# Reading a minibinder interface on a DUF1488 family protein

The starting design is a 94-residue minibinder that rests its fifth and sixth helices and its C-terminal tail against a DUF1488 family protein from Rhizorhabdus. The target sequence may represent one domain of that protein. All structures and binding outcomes here are computational predictions, not measured results.

Target: MNHRPAGGIEIFPATAGWATDEDGIRVQGRSAEGPFTVLITRAGLAALVGRDRCELSASMAWTLFERFSAKIAALIEREHAARPASSIRIDYADVERVG

Starting design: SLKEELKEIIEEAEDPKELIEKLKELSSILRESGLAEAIDKLEEDEEIAEQLLASLRSETGAYFIEDFEEAAKRSPEAAGQILHQKISLFLTPQ

Structure prediction before any mutation:
């Protein structure tokens, strides 16, 4: 799934992998300013669907990453725009702040 | 085994209706509270049931089956909890 969301970033889902030390999914993206990486924690994914930070297993995090790809792309775009960097971390509080 | 029954359901279902019918049969064995109701809700939306079937056949489905098997070693109800969680994600509005 290689599509470019509005806002000028591109996410490469095939690069997604589990980051054991960060307890989440790391994926690569690209903007007009160059490549960047995003870590979305398991807790952040739980927040995306309104669940408690402790309720999402790693396998369910992967299911969520696949199923809510548009929401995730929009979230990444918003965080990238607010805090441009080559490495972006999205955790529970970051998702809860949005809504 | 419960894992083999689940894999057979996933591999053999021809459409979302058959998936739901077989999941109802499986749920009676798992005896997890709320699973039957979740499957009933899934039955109300064929498009969501189709999306679940596709997900069960994907790489994320393989991860789910591993979790299901590990839970089944503890009890049928624990396996039912894993299946219930999977279904619940598909019942969650996108």

The binder's helix 5 lies along target S57, S59, M60, W62, T63 and E66. Helix 6 meets target M60, T63 and R67, and the tail reaches target V49, R67 and F68. Binder Q51 and S58 add hydrogen bonds to target R67 and E66, respectively.

Every substitution is made in the binder, and each variant is compared with the baseline, the best design up to that point.

## D67E, S88A and L89K

Q: Binder D67 hydrogen-bonds to target S57 and S59, S88 grazes target R51, and L89 rests against target M60 and T63. What follows from D67E, S88A and L89K together?

A: The set is expected to hurt badly, and the complex cannot be modelled reliably. Burying a charged lysine in leucine's place may be costly, but no substitution is isolated.

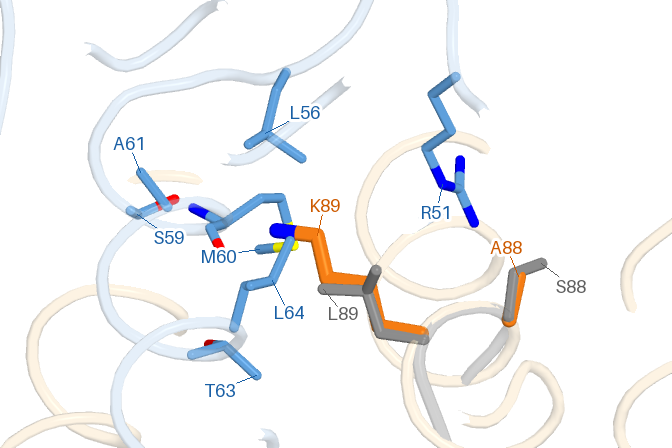
L89K and S88A overlaid on the earlier pose near target R51, M60 and T63, with old side chains gray, new ones orange and target residues blue. Here and below, any dashes link polar atoms that lie close in one sampled model; the text counts only contacts that most of the models share.

## Y63F and L89H

Q: Binder Y63 lies against target S59 and W62, and L89 against target M60 and T63. How does Y63F with L89H fare?

A: This pair is expected to hurt severely, leaving the binder's placement uncertain. Phenylalanine only removes a hydroxyl, so the polar histidine ring seems the likelier cause.

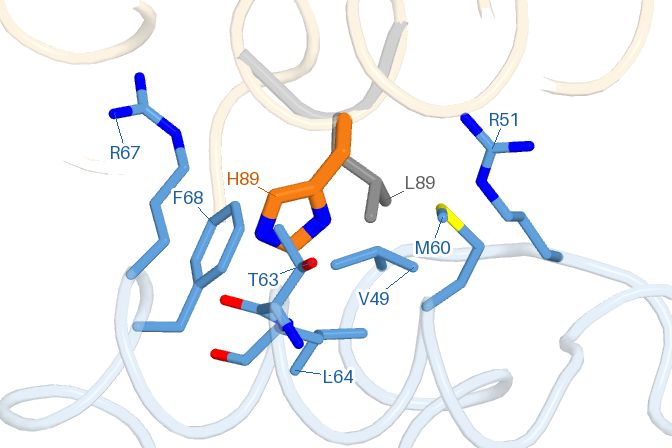
L89H overlaid on the earlier pose near target M60, T63 and L64.

## Y63Q and L89E

Q: What if Y63Q and L89E make both of those binder contacts, at target W62 and M60, more polar?

A: Again the variant is expected to hurt greatly, with no dependable binding geometry. Losing an aromatic face or placing a charge beside methionine could each explain it.

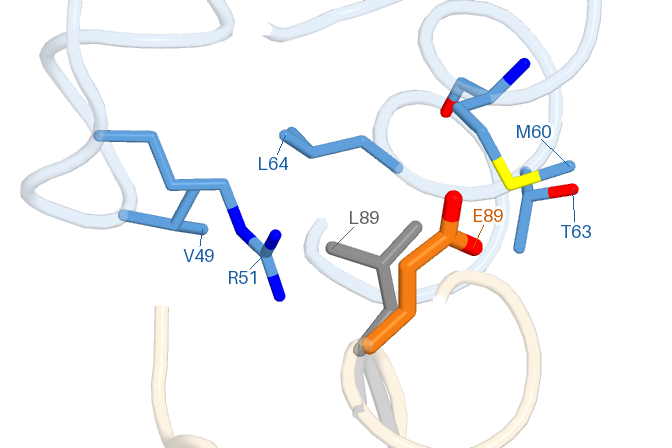
L89E overlaid on the earlier pose near target M60, T63 and L64.

## Q85N and T92I

Q: Binder Q85 touches target M60, while T92 in the tail touches target V49 and F68. What do Q85N and T92I do?

A: They are expected to help, and both enter the baseline. N85 still meets target M60 and I92 lies against target V49, though binder K86 loses contact with target M60. Isoleucine plausibly suits a valine neighbour better than threonine does, but the credit belongs to the pair.

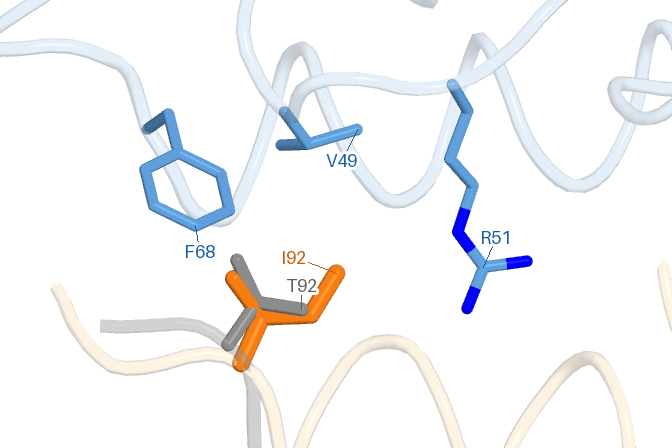
T92I beside target V49, R51 and F68.

## I82L

Q: Binder I82, in helix 6, has no consistent target contact. Does I82L matter?

A: It is expected to hurt. L82 only brushes target S57 and M60, and although binder T60 gains contact with target T63, binder S55 and S58 lose hydrogen bonds to target E66. The altered branching may shift how the binder sits.

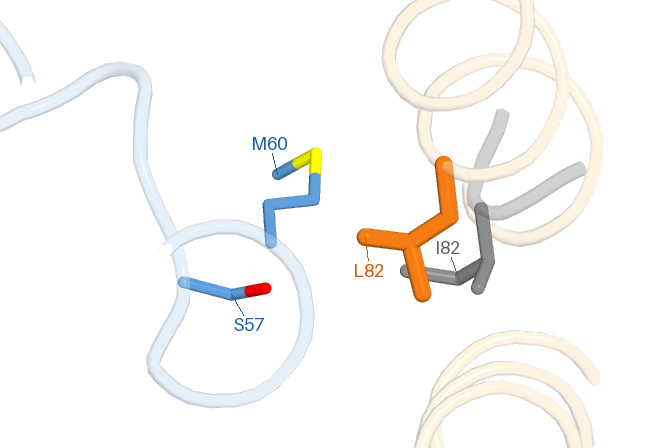
I82L near target S57 and M60.

## T60Q and L89Q

Q: Binder T60 touches target W62 and hydrogen-bonds to target E66, while L89 now contacts target M60, T63 and L64. What happens with T60Q and L89Q?

A: The glutamines are expected to hurt heavily, and no trustworthy pose emerges. An amide probably suits the largely nonpolar surroundings of binder position 89 poorly, though T60Q may contribute.

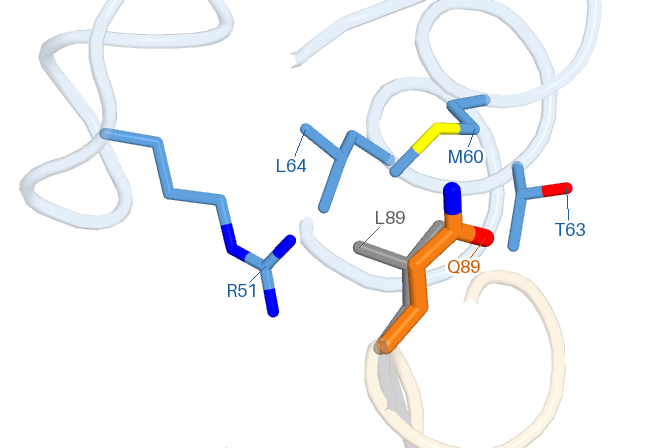
L89Q overlaid on the earlier pose near target M60, T63 and L64.

## L89T

Q: Besides touching target M60, T63 and L64, binder L89 makes a backbone hydrogen bond with target R67. What does L89T do alone?

A: By itself it is expected to hurt badly. T89 keeps all these contacts, so they do not explain the result. Threonine is smaller, more polar and less favorable in a helix, which suggests that leucine's fit matters.

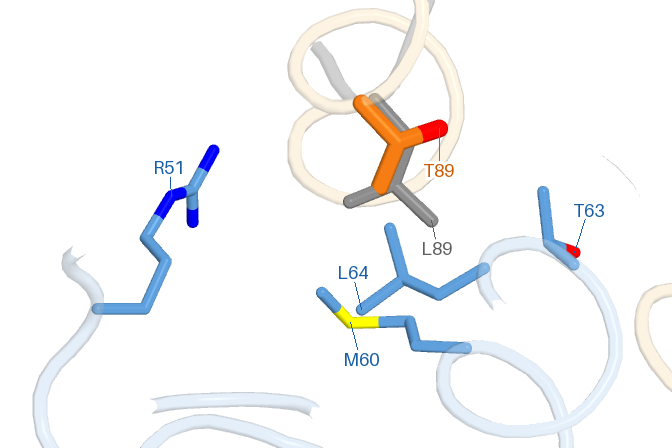
L89T among target M60, T63 and L64.

## K86F and Q94P

Q: Binder K86 hydrogen-bonds to target T63. The terminal Q94 touches target R67 and F68 and hydrogen-bonds to the R67 backbone. How do K86F and Q94P fare?

A: Together they are expected to hurt severely, and the pose becomes unreliable. Both remove polar side chains, and proline also constrains the tail, so the cause remains open.

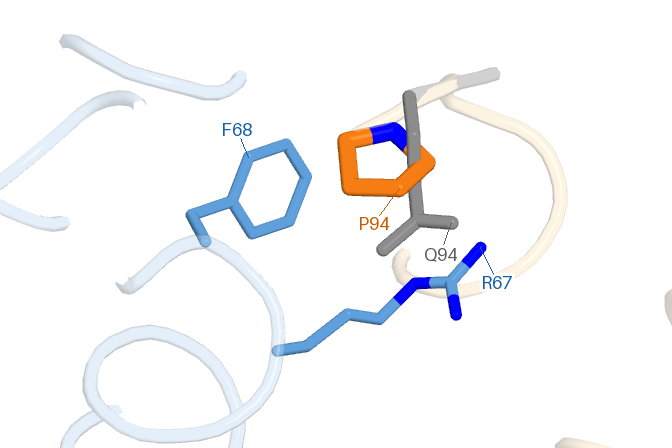
Q94P beside target R67 and F68.

## N85M and F90W

Q: Binder N85 contacts target M60, and F90 lies against target T63 and R67. What comes of enlarging both through N85M and F90W?

A: The enlargement is expected to hurt. M85 keeps target M60, while W90 trades target T63 for E66. New hydrogen bonds form elsewhere, but binder Q51 and L89 lose theirs with target R67, and binder S58 with target E66. The bigger ring may disturb this polar edge.

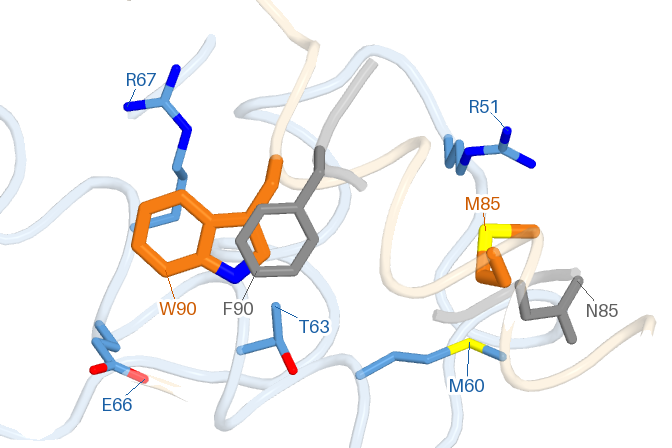
F90W and N85M near target M60, T63, E66 and R67.

## I92D

Q: Binder I92 sits against target V49. What is the effect of I92D?

A: Aspartate is expected to hurt greatly, leaving no convincing model of the complex. A carboxylate likely pays heavily to shed water beside valine, where uncharged threonine and isoleucine both fit.

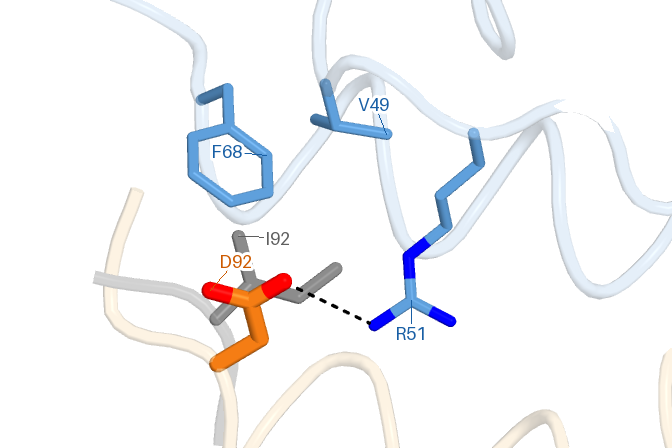
I92D near target V49, R51 and F68.

## D67E

Q: In this baseline, binder D67 hydrogen-bonds to target S59. What does D67E do on its own?

A: It is expected to help and joins the baseline. E67 hydrogen-bonds to target S57 and S59 and leans against S59, while binder F64 gains a backbone hydrogen bond with target S59. The extra methylene probably improves the acid's reach. This also points to S88A or L89K as the trouble in the first variant.

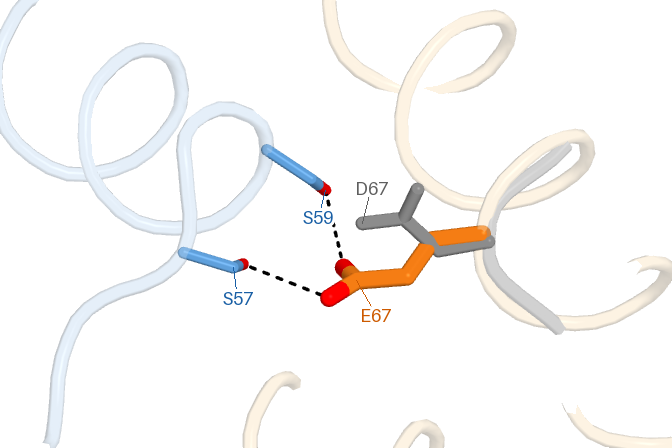
D67E beside target S57 and S59.

## E67Y

Q: Binder E67 engages target S57 and S59. How does E67Y compare?

A: Tyrosine is expected to hurt badly. Y67 touches target S59 but hydrogen-bonds to neither serine, and binder Y63 and F64 lose interactions with target S59. A bulky ring apparently cannot replace a carboxylate's pair of accepting oxygens.

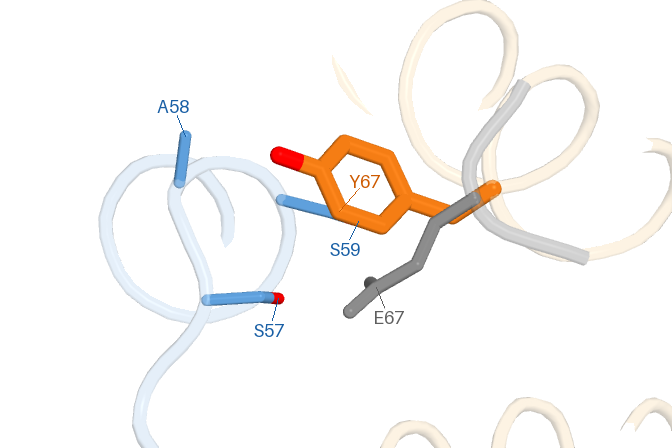
E67Y beside target S57, A58 and S59.

## K86Y and F90D

Q: Binder K86 hydrogen-bonds to target T63, and F90 covers target T63 and R67. What do K86Y and F90D bring?

A: This combination is expected to hurt heavily, with no credible docked arrangement. Aspartate could in principle pair with arginine, but losing the ring's packing probably costs more. K86Y may share responsibility.

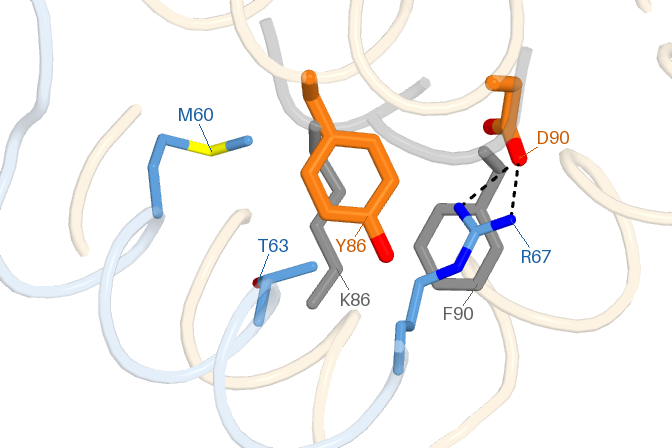
K86Y and F90D near target M60, T63 and R67.

## F90Y and Q94N

Q: Binder F90 and Q94 both touch target R67, with F90 also meeting target T63 and Q94 target F68. How do the conservative F90Y and Q94N fare?

A: They are expected to hurt. Y90 adds a hydrogen bond to target E66, and binder I92 a backbone one with target R67. However, N94 stops packing against target R67, and binder Q51 loses its bond to it. Poorer support for that arginine may outweigh the gains.

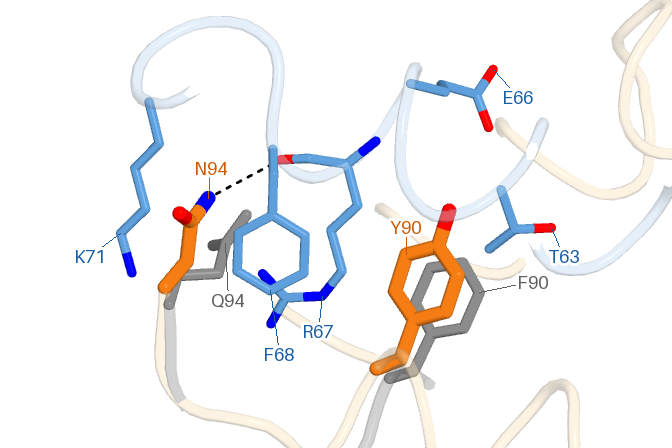
F90Y and Q94N near target T63, E66, R67 and F68.

## Y63A and L89M

Q: Binder Y63 lies on target S59 and W62, and L89 on target M60, T63 and L64. What about Y63A with L89M?

A: The two are expected to hurt severely. M89 retains leucine's contacts, but A63 merely skims target S59, and binder T60, F64 and E67 also lose interactions. Lost bulk beside target W62 is a plausible cause, though L89M is not cleared.

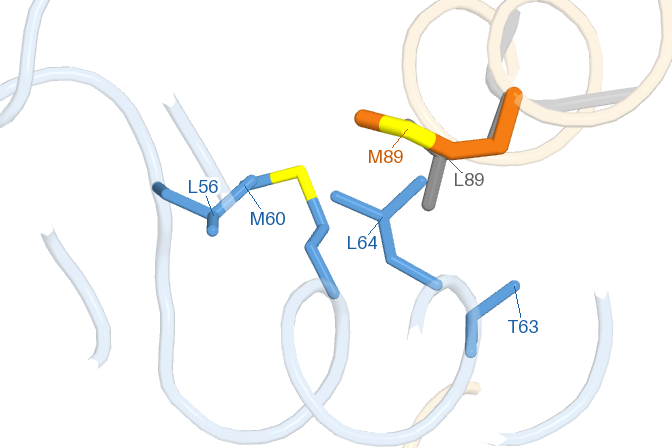
L89M among target L56, M60, T63 and L64.

## Y63M and K86F

Q: With binder Y63 against target S59 and W62, and K86 bonded to target T63, what do Y63M and K86F do?

A: This pair is expected to help, and both are carried forward. M63 spans target A58, S59 and W62, while F86 lightly touches target S59, M60 and T63. Binder E67 gains bonds to the backbone of target A58 and S59, although binder S55 and S58 lose theirs to target E66.

Flexible methionine may let helix 5 settle closer, but neither substitution is isolated. Since K86F is tolerated here, Q94P becomes the stronger suspect in their earlier pairing.

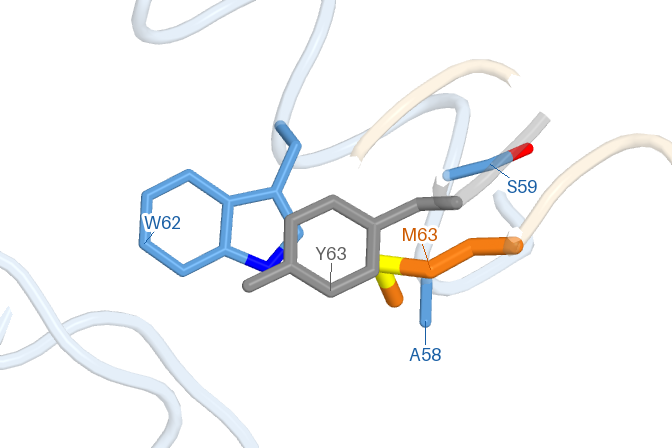
Y63M against target A58, S59 and W62.

## S55T, T60I and A62R

Q: Binder S55 grazes target T63, T60 touches target S59 and hydrogen-bonds to target E66, and A62 has no lasting contact. What results from S55T, T60I and A62R?

A: The trio is expected to help and becomes part of the baseline. I60 gives up the hydrogen bond but nestles against target S59, W62 and E66. T55 stays marginal and R62 makes no regular contact, while binder L89 and Q94 each lose an interaction with target R67. Nonpolar packing by I60 may explain the gain, though it is not tested alone.

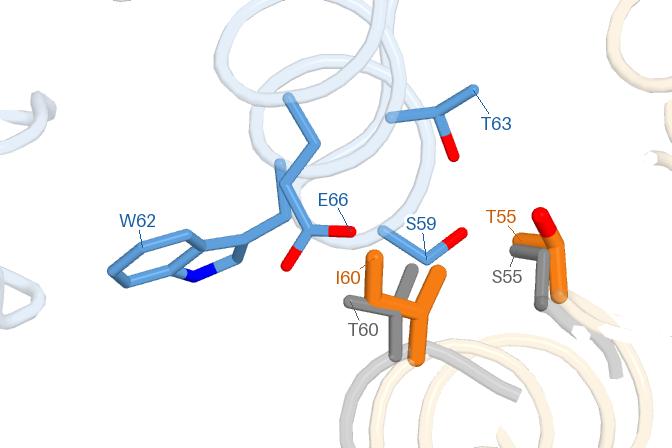
T60I and S55T near target S59, W62, T63 and E66.

## F64Q and E67K

Q: Binder F64 now just brushes target S59 and M60, while E67 hydrogen-bonds to target S57 and S59. What do F64Q and E67K do?

A: They are expected to hurt greatly, and the binder's position becomes uncertain. Lysine cannot accept hydrogen bonds as glutamate does, a likely cause, though losing phenylalanine may also matter.

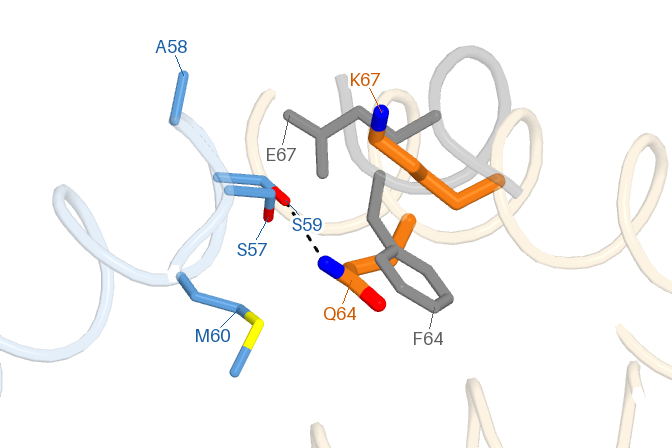
E67K and F64Q near target S57, A58, S59 and M60.

## E32V and R74K

Q: Neither binder E32, in a loop, nor R74, in helix 5, consistently touches the target. What do E32V and R74K change?

A: They are expected to make little difference, so the baseline stands. V32 and K74 also lack regular target contacts, which probably explains this.

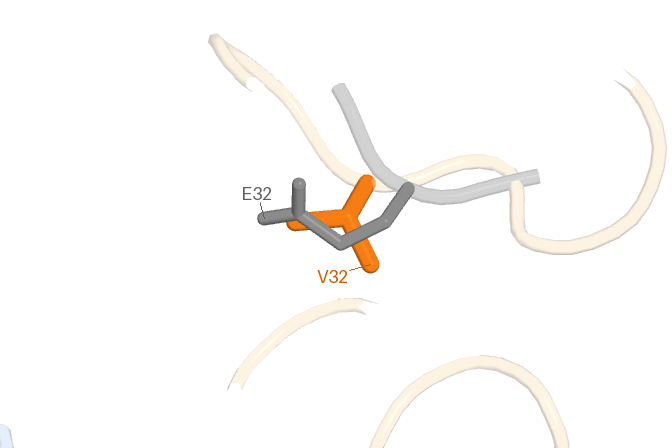
E32V, with no target residue near enough to draw.

## The resulting design

The best design carries S55T, T60I, A62R, Y63M, D67E, Q85N, K86F and T92I. It is predicted to bind far better than the start, with a confidently modelled interface.

Final design: SLKEELKEIIEEAEDPKELIEKLKELSSILRESGLAEAIDKLEEDEEIAEQLLATLRSEIGRMFIEEFEEAAKRSPEAAGQILHNFISLFLIPQ

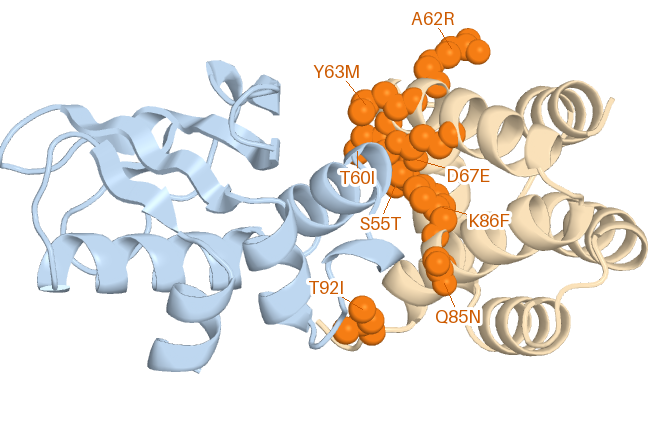
The final complex, with the target pale blue, the binder pale orange and side chains that differ from the start as orange spheres.

## What this target wants

The predictions favor nonpolar packing along the target's helical face, bordered by well-placed hydrogen bonds. Binder L89 covers target M60, T63 and L64, and every variant replacing it is expected to hurt badly, although only threonine is tested alone. Binder I82, N85 and F86 also surround target M60.

Near target W62, the predictions favor substantial nonpolar side chains such as binder I60 and M63, each introduced alongside other substitutions. Target S57 and S59 call for an acid at binder position 67, with glutamate ahead of aspartate and far ahead of tyrosine.

Around target R67, the favored arrangement keeps binder F90 for packing and Q51 and Q94 for hydrogen bonds. Binder I92 supplies a nonpolar partner for target V49 and F68.

The predictions argue against polar residues at binder position 89, aspartate at 92 and leucine at 82. With less certainty, they also disfavor alanine at 63, lysine at 67, larger rings or aspartate at 90, and proline at 94.